Mutations in a minibinder against Sulfolobus acidocaldarius peptidyl-tRNA hydrolase

The starting design was a helical minibinder of 68 residues, which sat mainly with its first two helices against a largely helical patch of peptidyl-tRNA hydrolase from Sulfolobus acidocaldarius. All structures and binding outcomes here are predictions, with no experimental measurements behind them.

Target sequence: MKMAVLVRTDLDMGKGKIAAQVAHAAVSLVLEIVQKRSKAEWKEWLEMWINQGQPKIVLKVKNLDELLEKYNKALQSGLPATIIQDAGKTQIEPGTITCAGIGPGPEEMIDNITGDLKLL

Starting binder sequence: SNEEERIAGRMAEPLIDDPHPEEAMDIVIAAISGTREQQREKIRELERLGVSEEFLDLVRELLREVNS

Predicted structure:
Amino acid sequence: MKMAVLVRTDLDMGKGKIAAQVAHAAVSLVLEIVQKRSKAEWKEWLEMWINQGQPKIVLKVKNLDELLEKYNKALQSGLPATIIQDAGKTQIEPGTITCAGIGPGPEEMIDNITGDLKLL
Amino acid sequence: SNEEERIAGRMAEPLIDDPHPEEAMDIVIAAISGTREQQREKIRELERLGVSEEFLDLVRELLREVNS
């Protein structure tokens, strides 16, 4: 099981800001999955992923269009997915989509969506 | 919920300057999916990690929303 976080490289975010946005994405995904109405399959994947030490990969996307393409493909594949907007407390404009979280889920499913992306 | 998401966004700011942001995040995630006893244990782990009081207060607030 793994989680992928896709980070826009066209926003010139510093390392601290990137780490904070990745954390926000991971927490938001988990909050979605723990809802009573979410899929039992997502809850099973979450439990397995936690027991495996919460492995995360952080990947580059070149712009918003690539981020949204991967996000939509994740939803269509039946994976948990979320979009993170910046709150405007830094140099990034408020409401800017900064990253997307995908999973946790089976590594093959994650790789089918993200396998062409490079590590950050 | 919207309130849970708002708190999650607010937690990100104290992490910008945290020396161990990945470990803090992993502990919070385990707490969200844990029992109330496990959540109390994870709060103690965050305290030992040395996260800010601002971050701890936000985690406590988040867990109250999760448990409601």

On binder helix 1, E4 hydrogen-bonded to target Q35 and E5 to target H24 and S28, while A12 and I16 rested on target A20 and G16, respectively. On binder helix 2, M25, I29 and I32 covered a hydrophobic stretch including target A23, A26, V30, L31, W49 and I50, and D26 formed a salt bridge with target K56.

Each mutant was built from and compared with the reference, the best design up to that point. Residues belong to the binder unless marked as the target's.

The first mutant, A30R, was predicted to bind better. Alanine on helix 2 had only grazed target Q54, whereas arginine lay against target I50 and hydrogen-bonded to its backbone. A long side chain with a polar tip probably helped in this setting by reaching surface that alanine could not. This mutant became the reference.

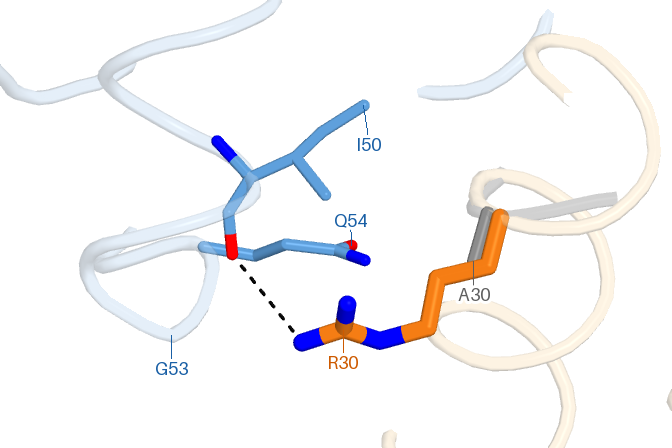
A30R beside target I50, G53 and Q54, with the old side chain gray, the new one orange and target residues blue. Dashes in these pictures mark polar contacts in a single prediction; some don't hold up in repeat predictions, and the text doesn't count them.

G9S, on helix 1, left predicted affinity about the same and was not kept. Serine, like glycine, only brushed target H24, and elsewhere I16 lost its contact with target G16.

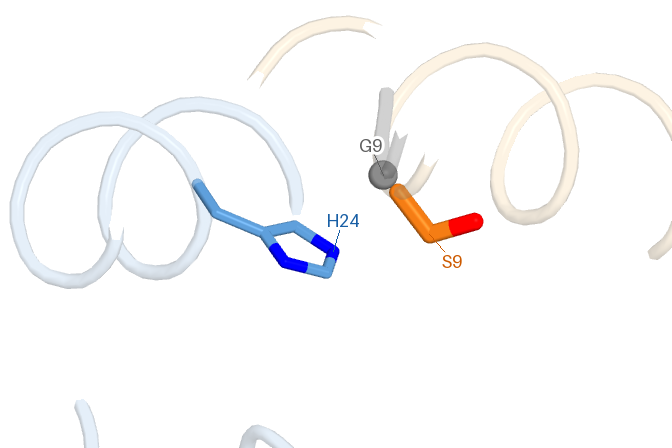
G9S beside target H24.

P21A, on helix 2, was predicted to be harmless, and the reference stood. Proline had rested on target A19, while alanine made no lasting contact, suggesting that this interaction contributed little.

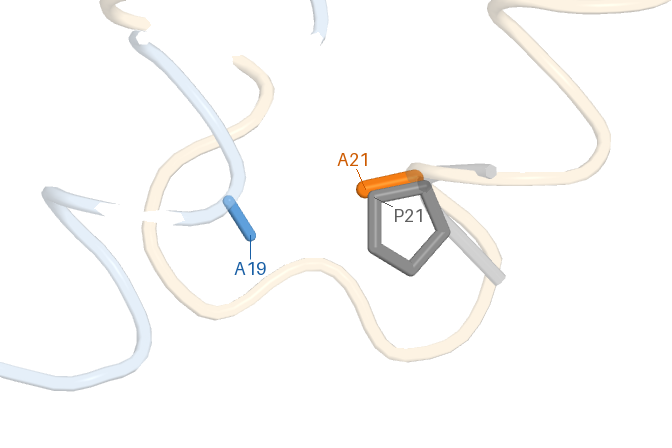
P21A beside target A19.

With I16G, predicted affinity decreased sharply, and the mutation was rejected. Isoleucine had packed against target G16, but the mutant could not be placed on the target with confidence. A target glycine leaves backbone exposed for a bulky partner to cover, and losing that cover may have been costly. Glycine may also have destabilized binder helix 1.

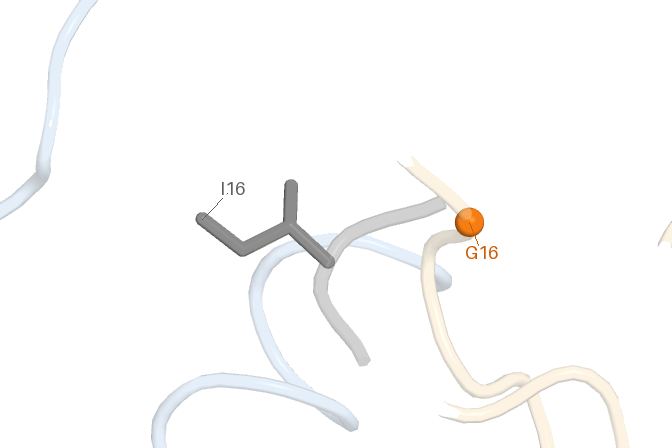
I16G, with the old binder superimposed on the new pose.

E5R slightly underperformed in silico and was dropped. Glutamate's hydrogen bonds to target H24 and S28 gave way to a glancing contact with that histidine. The hydrogen bonds from E4 and R30 to the target also vanished, perhaps outweighing gains that included salt bridges from E13 to target K89 and from E22 to target K56.

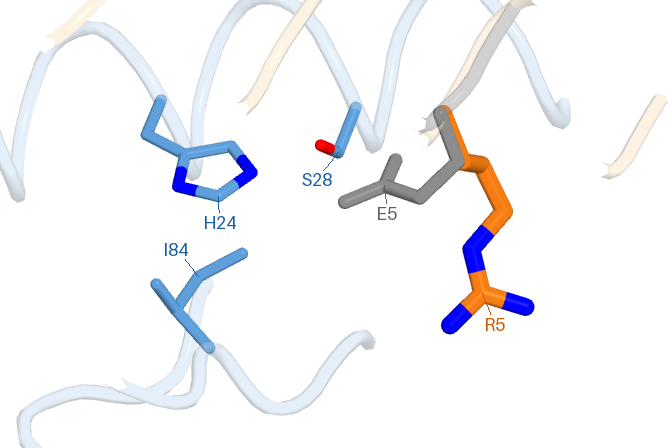
E5R with target H24, S28 and I84.

The S33V mutant was expected to be a slightly stronger binder. Serine on helix 2 had skimmed target V30, V34, L46 and I50, while valine settled against target I50, and A12 gained contact with target H24. A nonpolar side chain plausibly suited this greasy patch better than a hydroxyl. S33V joined A30R in the reference.

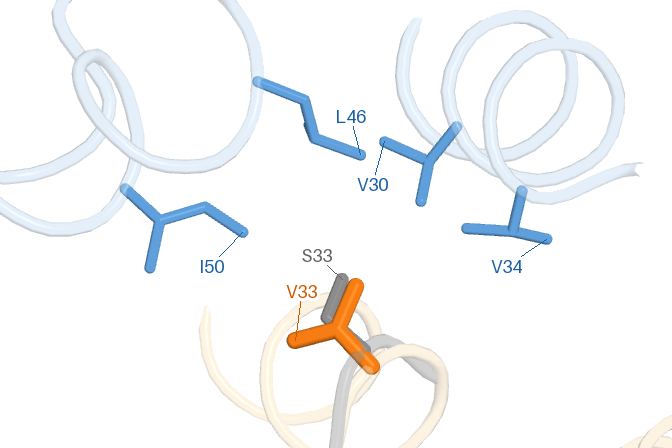
S33V among target V30, V34, L46 and I50.

V33I made no appreciable difference to predicted binding, so valine stayed. Isoleucine also leaned on target I50, and its extra carbon brought no evident benefit. Elsewhere, E13 gained a salt bridge with target K17, while I32 lost contact with target V34.

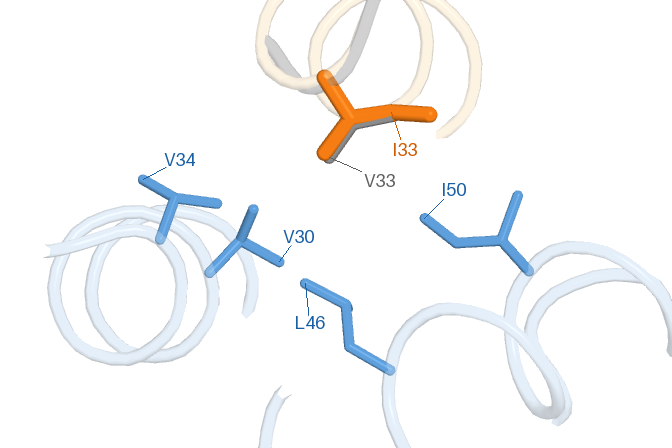
V33I among target V30, V34, L46 and I50.

E4M matched the reference in silico and was not adopted. Methionine preserved the packing against target L31 but gave up the hydrogen bond to target Q35, which therefore seemed dispensable. Some packing by A12, E13 and L15 also disappeared without apparent cost.

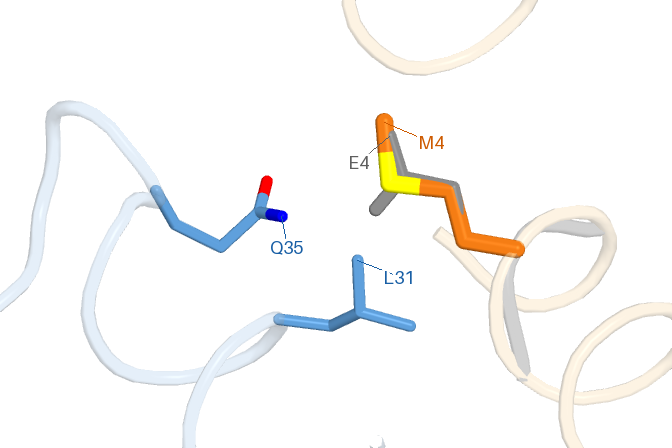
E4M with target L31 and Q35.

I29M was predicted to bind far worse and was discarded. Both side chains touched target A26, V30 and W49, but methionine lost target I50 and Q54. On helix 1, A12, E13 and L15 lost contacts while A8 gained one with target V27. Since the same helix 1 losses had been tolerated with E4M, the likelier cause was local: flexible, unbranched methionine may have fitted this site less snugly than branched isoleucine.

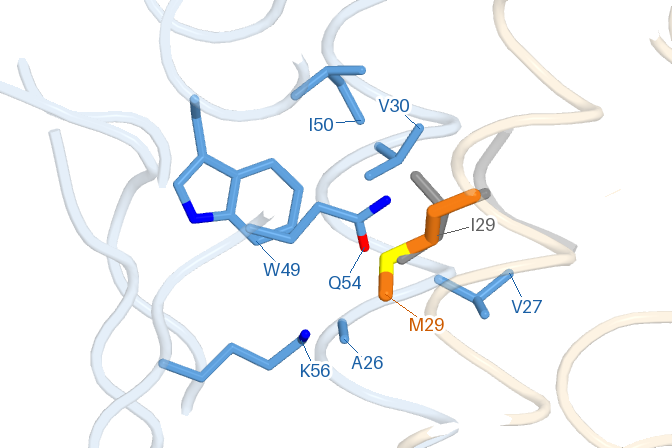
I29M among target A26, V27, V30, W49, I50, Q54 and K56.

With M25A, predicted affinity increased slightly. In the reference, methionine lay against target A23 and V27. Alanine kept only the former contact, and I29 picked up target V27. The smaller, helix-favoring residue may have let helix 2 seat more comfortably. The reference now carried M25A, A30R and S33V.

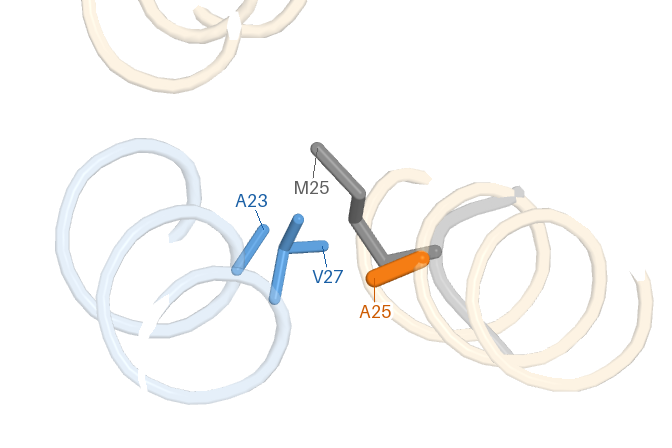
M25A with target A23 and V27.

I16H was predicted to be harmless, though no improvement, and was not retained. Histidine covered target G16 and K17 just as isoleucine had. Taken with the glycine result, this suggested that position 16 needed some bulk, but not necessarily an aliphatic side chain.

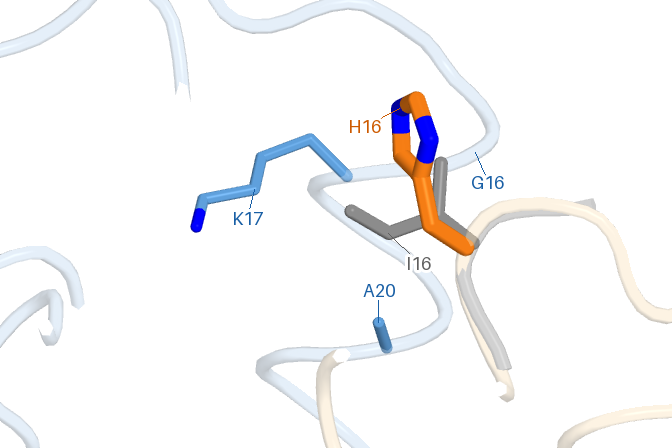
I16H with target G16, K17 and A20.

The S1Y mutant was expected to bind about as well as the reference, which remained in place. The terminal serine had only just reached target Q35, and tyrosine found no stable partner. Among the changes elsewhere, E5 lost its hydrogen bonds and V28 met target V27.

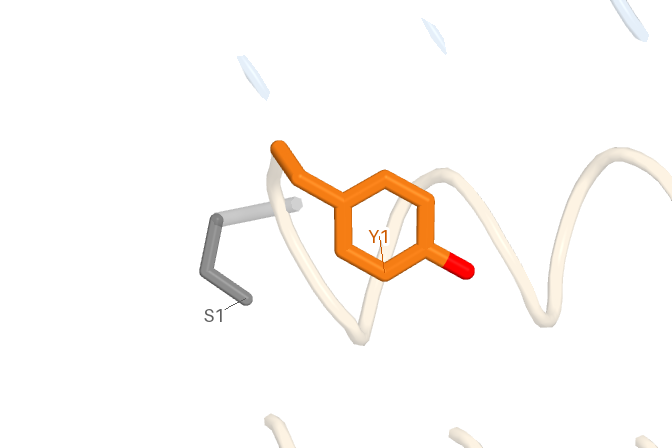
S1Y, with the old binder superimposed on the new pose.

S1H left predicted affinity essentially unchanged and was set aside. Histidine brushed target R37 as well as target Q35, but such light contacts from a chain end probably counted for little.

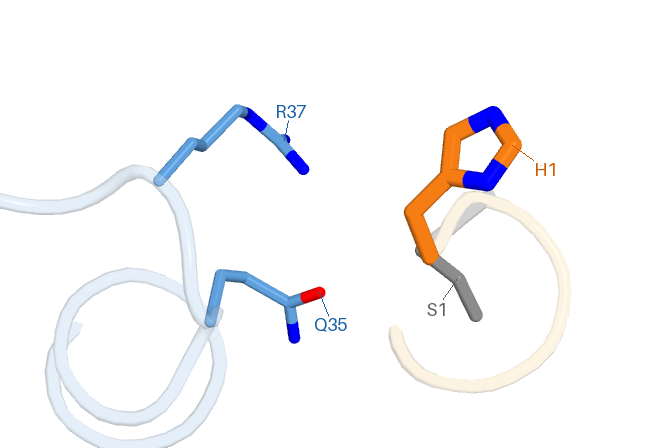
S1H near target Q35 and R37.

P21L performed on a par with the reference in silico, so proline stayed. Leucine kept the contact with target A19 and extended to target A20. That gain may have been offset as L15 lost target A20, I16 lost target K17, and the salt bridge from E22 to target K56 broke.

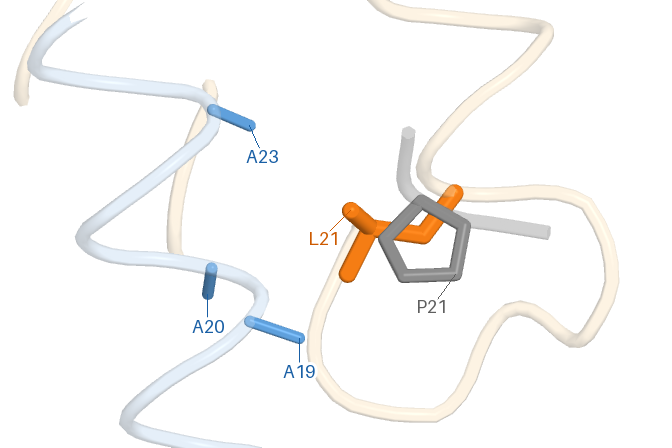
P21L with target A19, A20 and A23.

E5Y was predicted to bind neither better nor worse and was not kept. Tyrosine exchanged the hydrogen bonds to target H24 and S28 for packing against target L31 and E32. Meanwhile, V28 gained target V27 and I16 lost target G16.

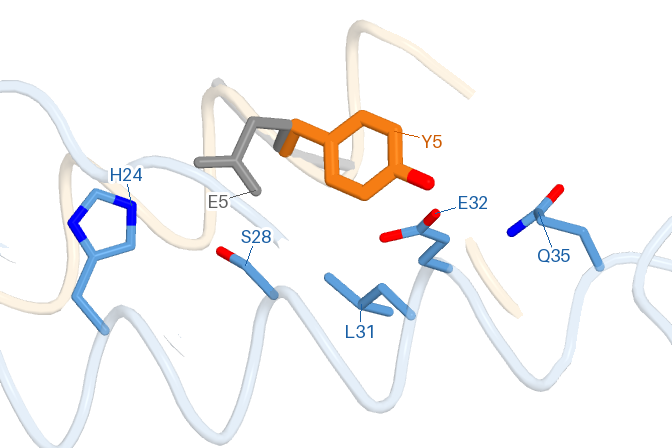
E5Y with target H24, S28, L31, E32 and Q35.

Predicted affinity held steady with E5T, and glutamate was retained. Threonine made no persistent target contact, although the S1 backbone gained a hydrogen bond to target Q35. The hydrogen bonds of E5 thus appeared optional, and their loss alone could not explain the small penalty for arginine.

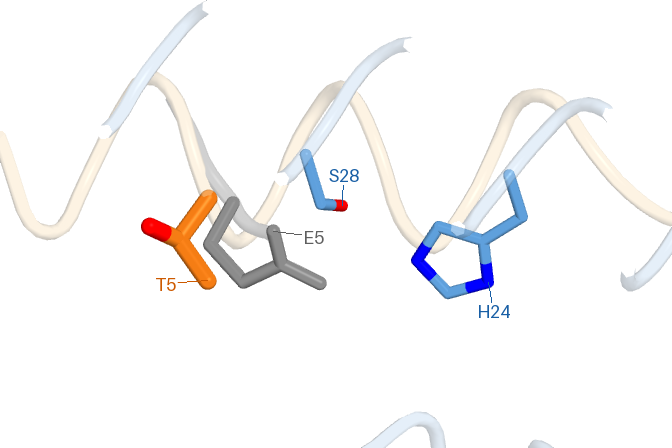
E5T near target H24 and S28.

R30Y was predicted to be neutral, leaving the reference unchanged. Tyrosine lay against target I50 and Q54 without arginine's hydrogen bond to the target backbone. E5 also lost its hydrogen bonds and came near the like charge of target E32, with no evident net cost.

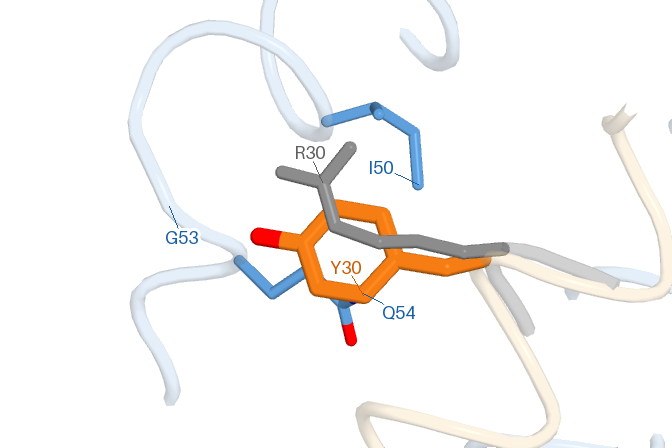
R30Y beside target I50, G53 and Q54.

R30A, which restored the starting residue, was expected to bind about as well as the reference. Alanine gave up the packing and hydrogen bond with target I50 and merely grazed target Q54. Arginine stayed, but its earlier advantage was no longer apparent. V33, now also on target I50, may have made it redundant, though no mutant separated that effect from the effect of M25A.

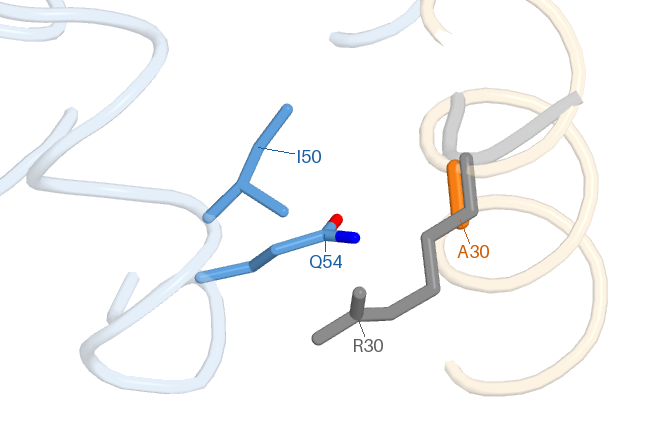
R30A beside target I50 and Q54.

G9S, repeated on the updated reference, produced little change in predicted binding and was not adopted. Serine again only skimmed target H24, as glycine did. New contacts from S1 and V28 came with the loss of A12's contact with target H24.

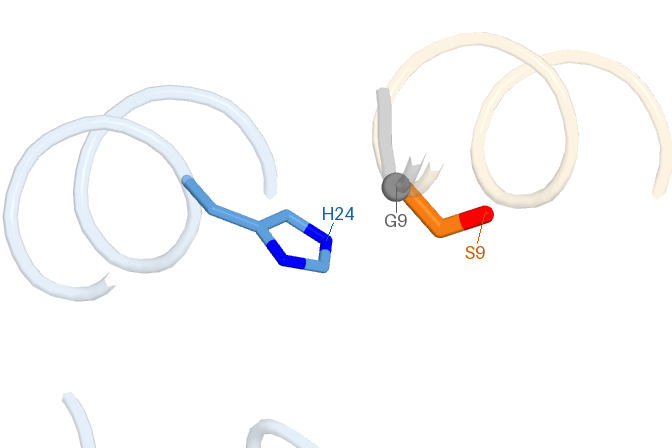
G9S beside target H24.

The best design overall combined M25A, A30R and S33V. It was predicted to bind far better than the start, and its interface was modelled with confidence.

Final binder sequence: SNEEERIAGRMAEPLIDDPHPEEAADIVIRAIVGTREQQREKIRELERLGVSEEFLDLVRELLREVNS

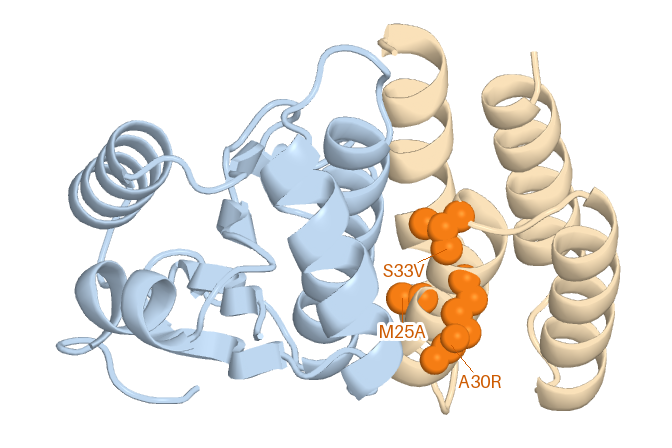
The whole final complex, with the target pale blue, the binder pale orange and side chains that differ from the start as orange spheres.

Against this target, the predictions favored a close nonpolar fit along binder helix 2. Isoleucine at 29 was central, covering the patch around target V30, W49 and I50, with I32 alongside. Small alanine was slightly preferred at 25, as was valine or isoleucine at 33. On helix 1, position 16 called for enough bulk to cover target G16 and K17, which isoleucine or histidine supplied. Arginine at 30 was predicted to help initially, but alanine and tyrosine later served equally well. D26 paired with target K56 in both the starting and final designs, though, like I32, it was never varied.

Binder positions 1, 4, 9 and 21 tolerated the substitutions tried, and position 5 accepted tyrosine or threonine. The predictions argued strongly against glycine at 16 and methionine at 29, and mildly against arginine at 5.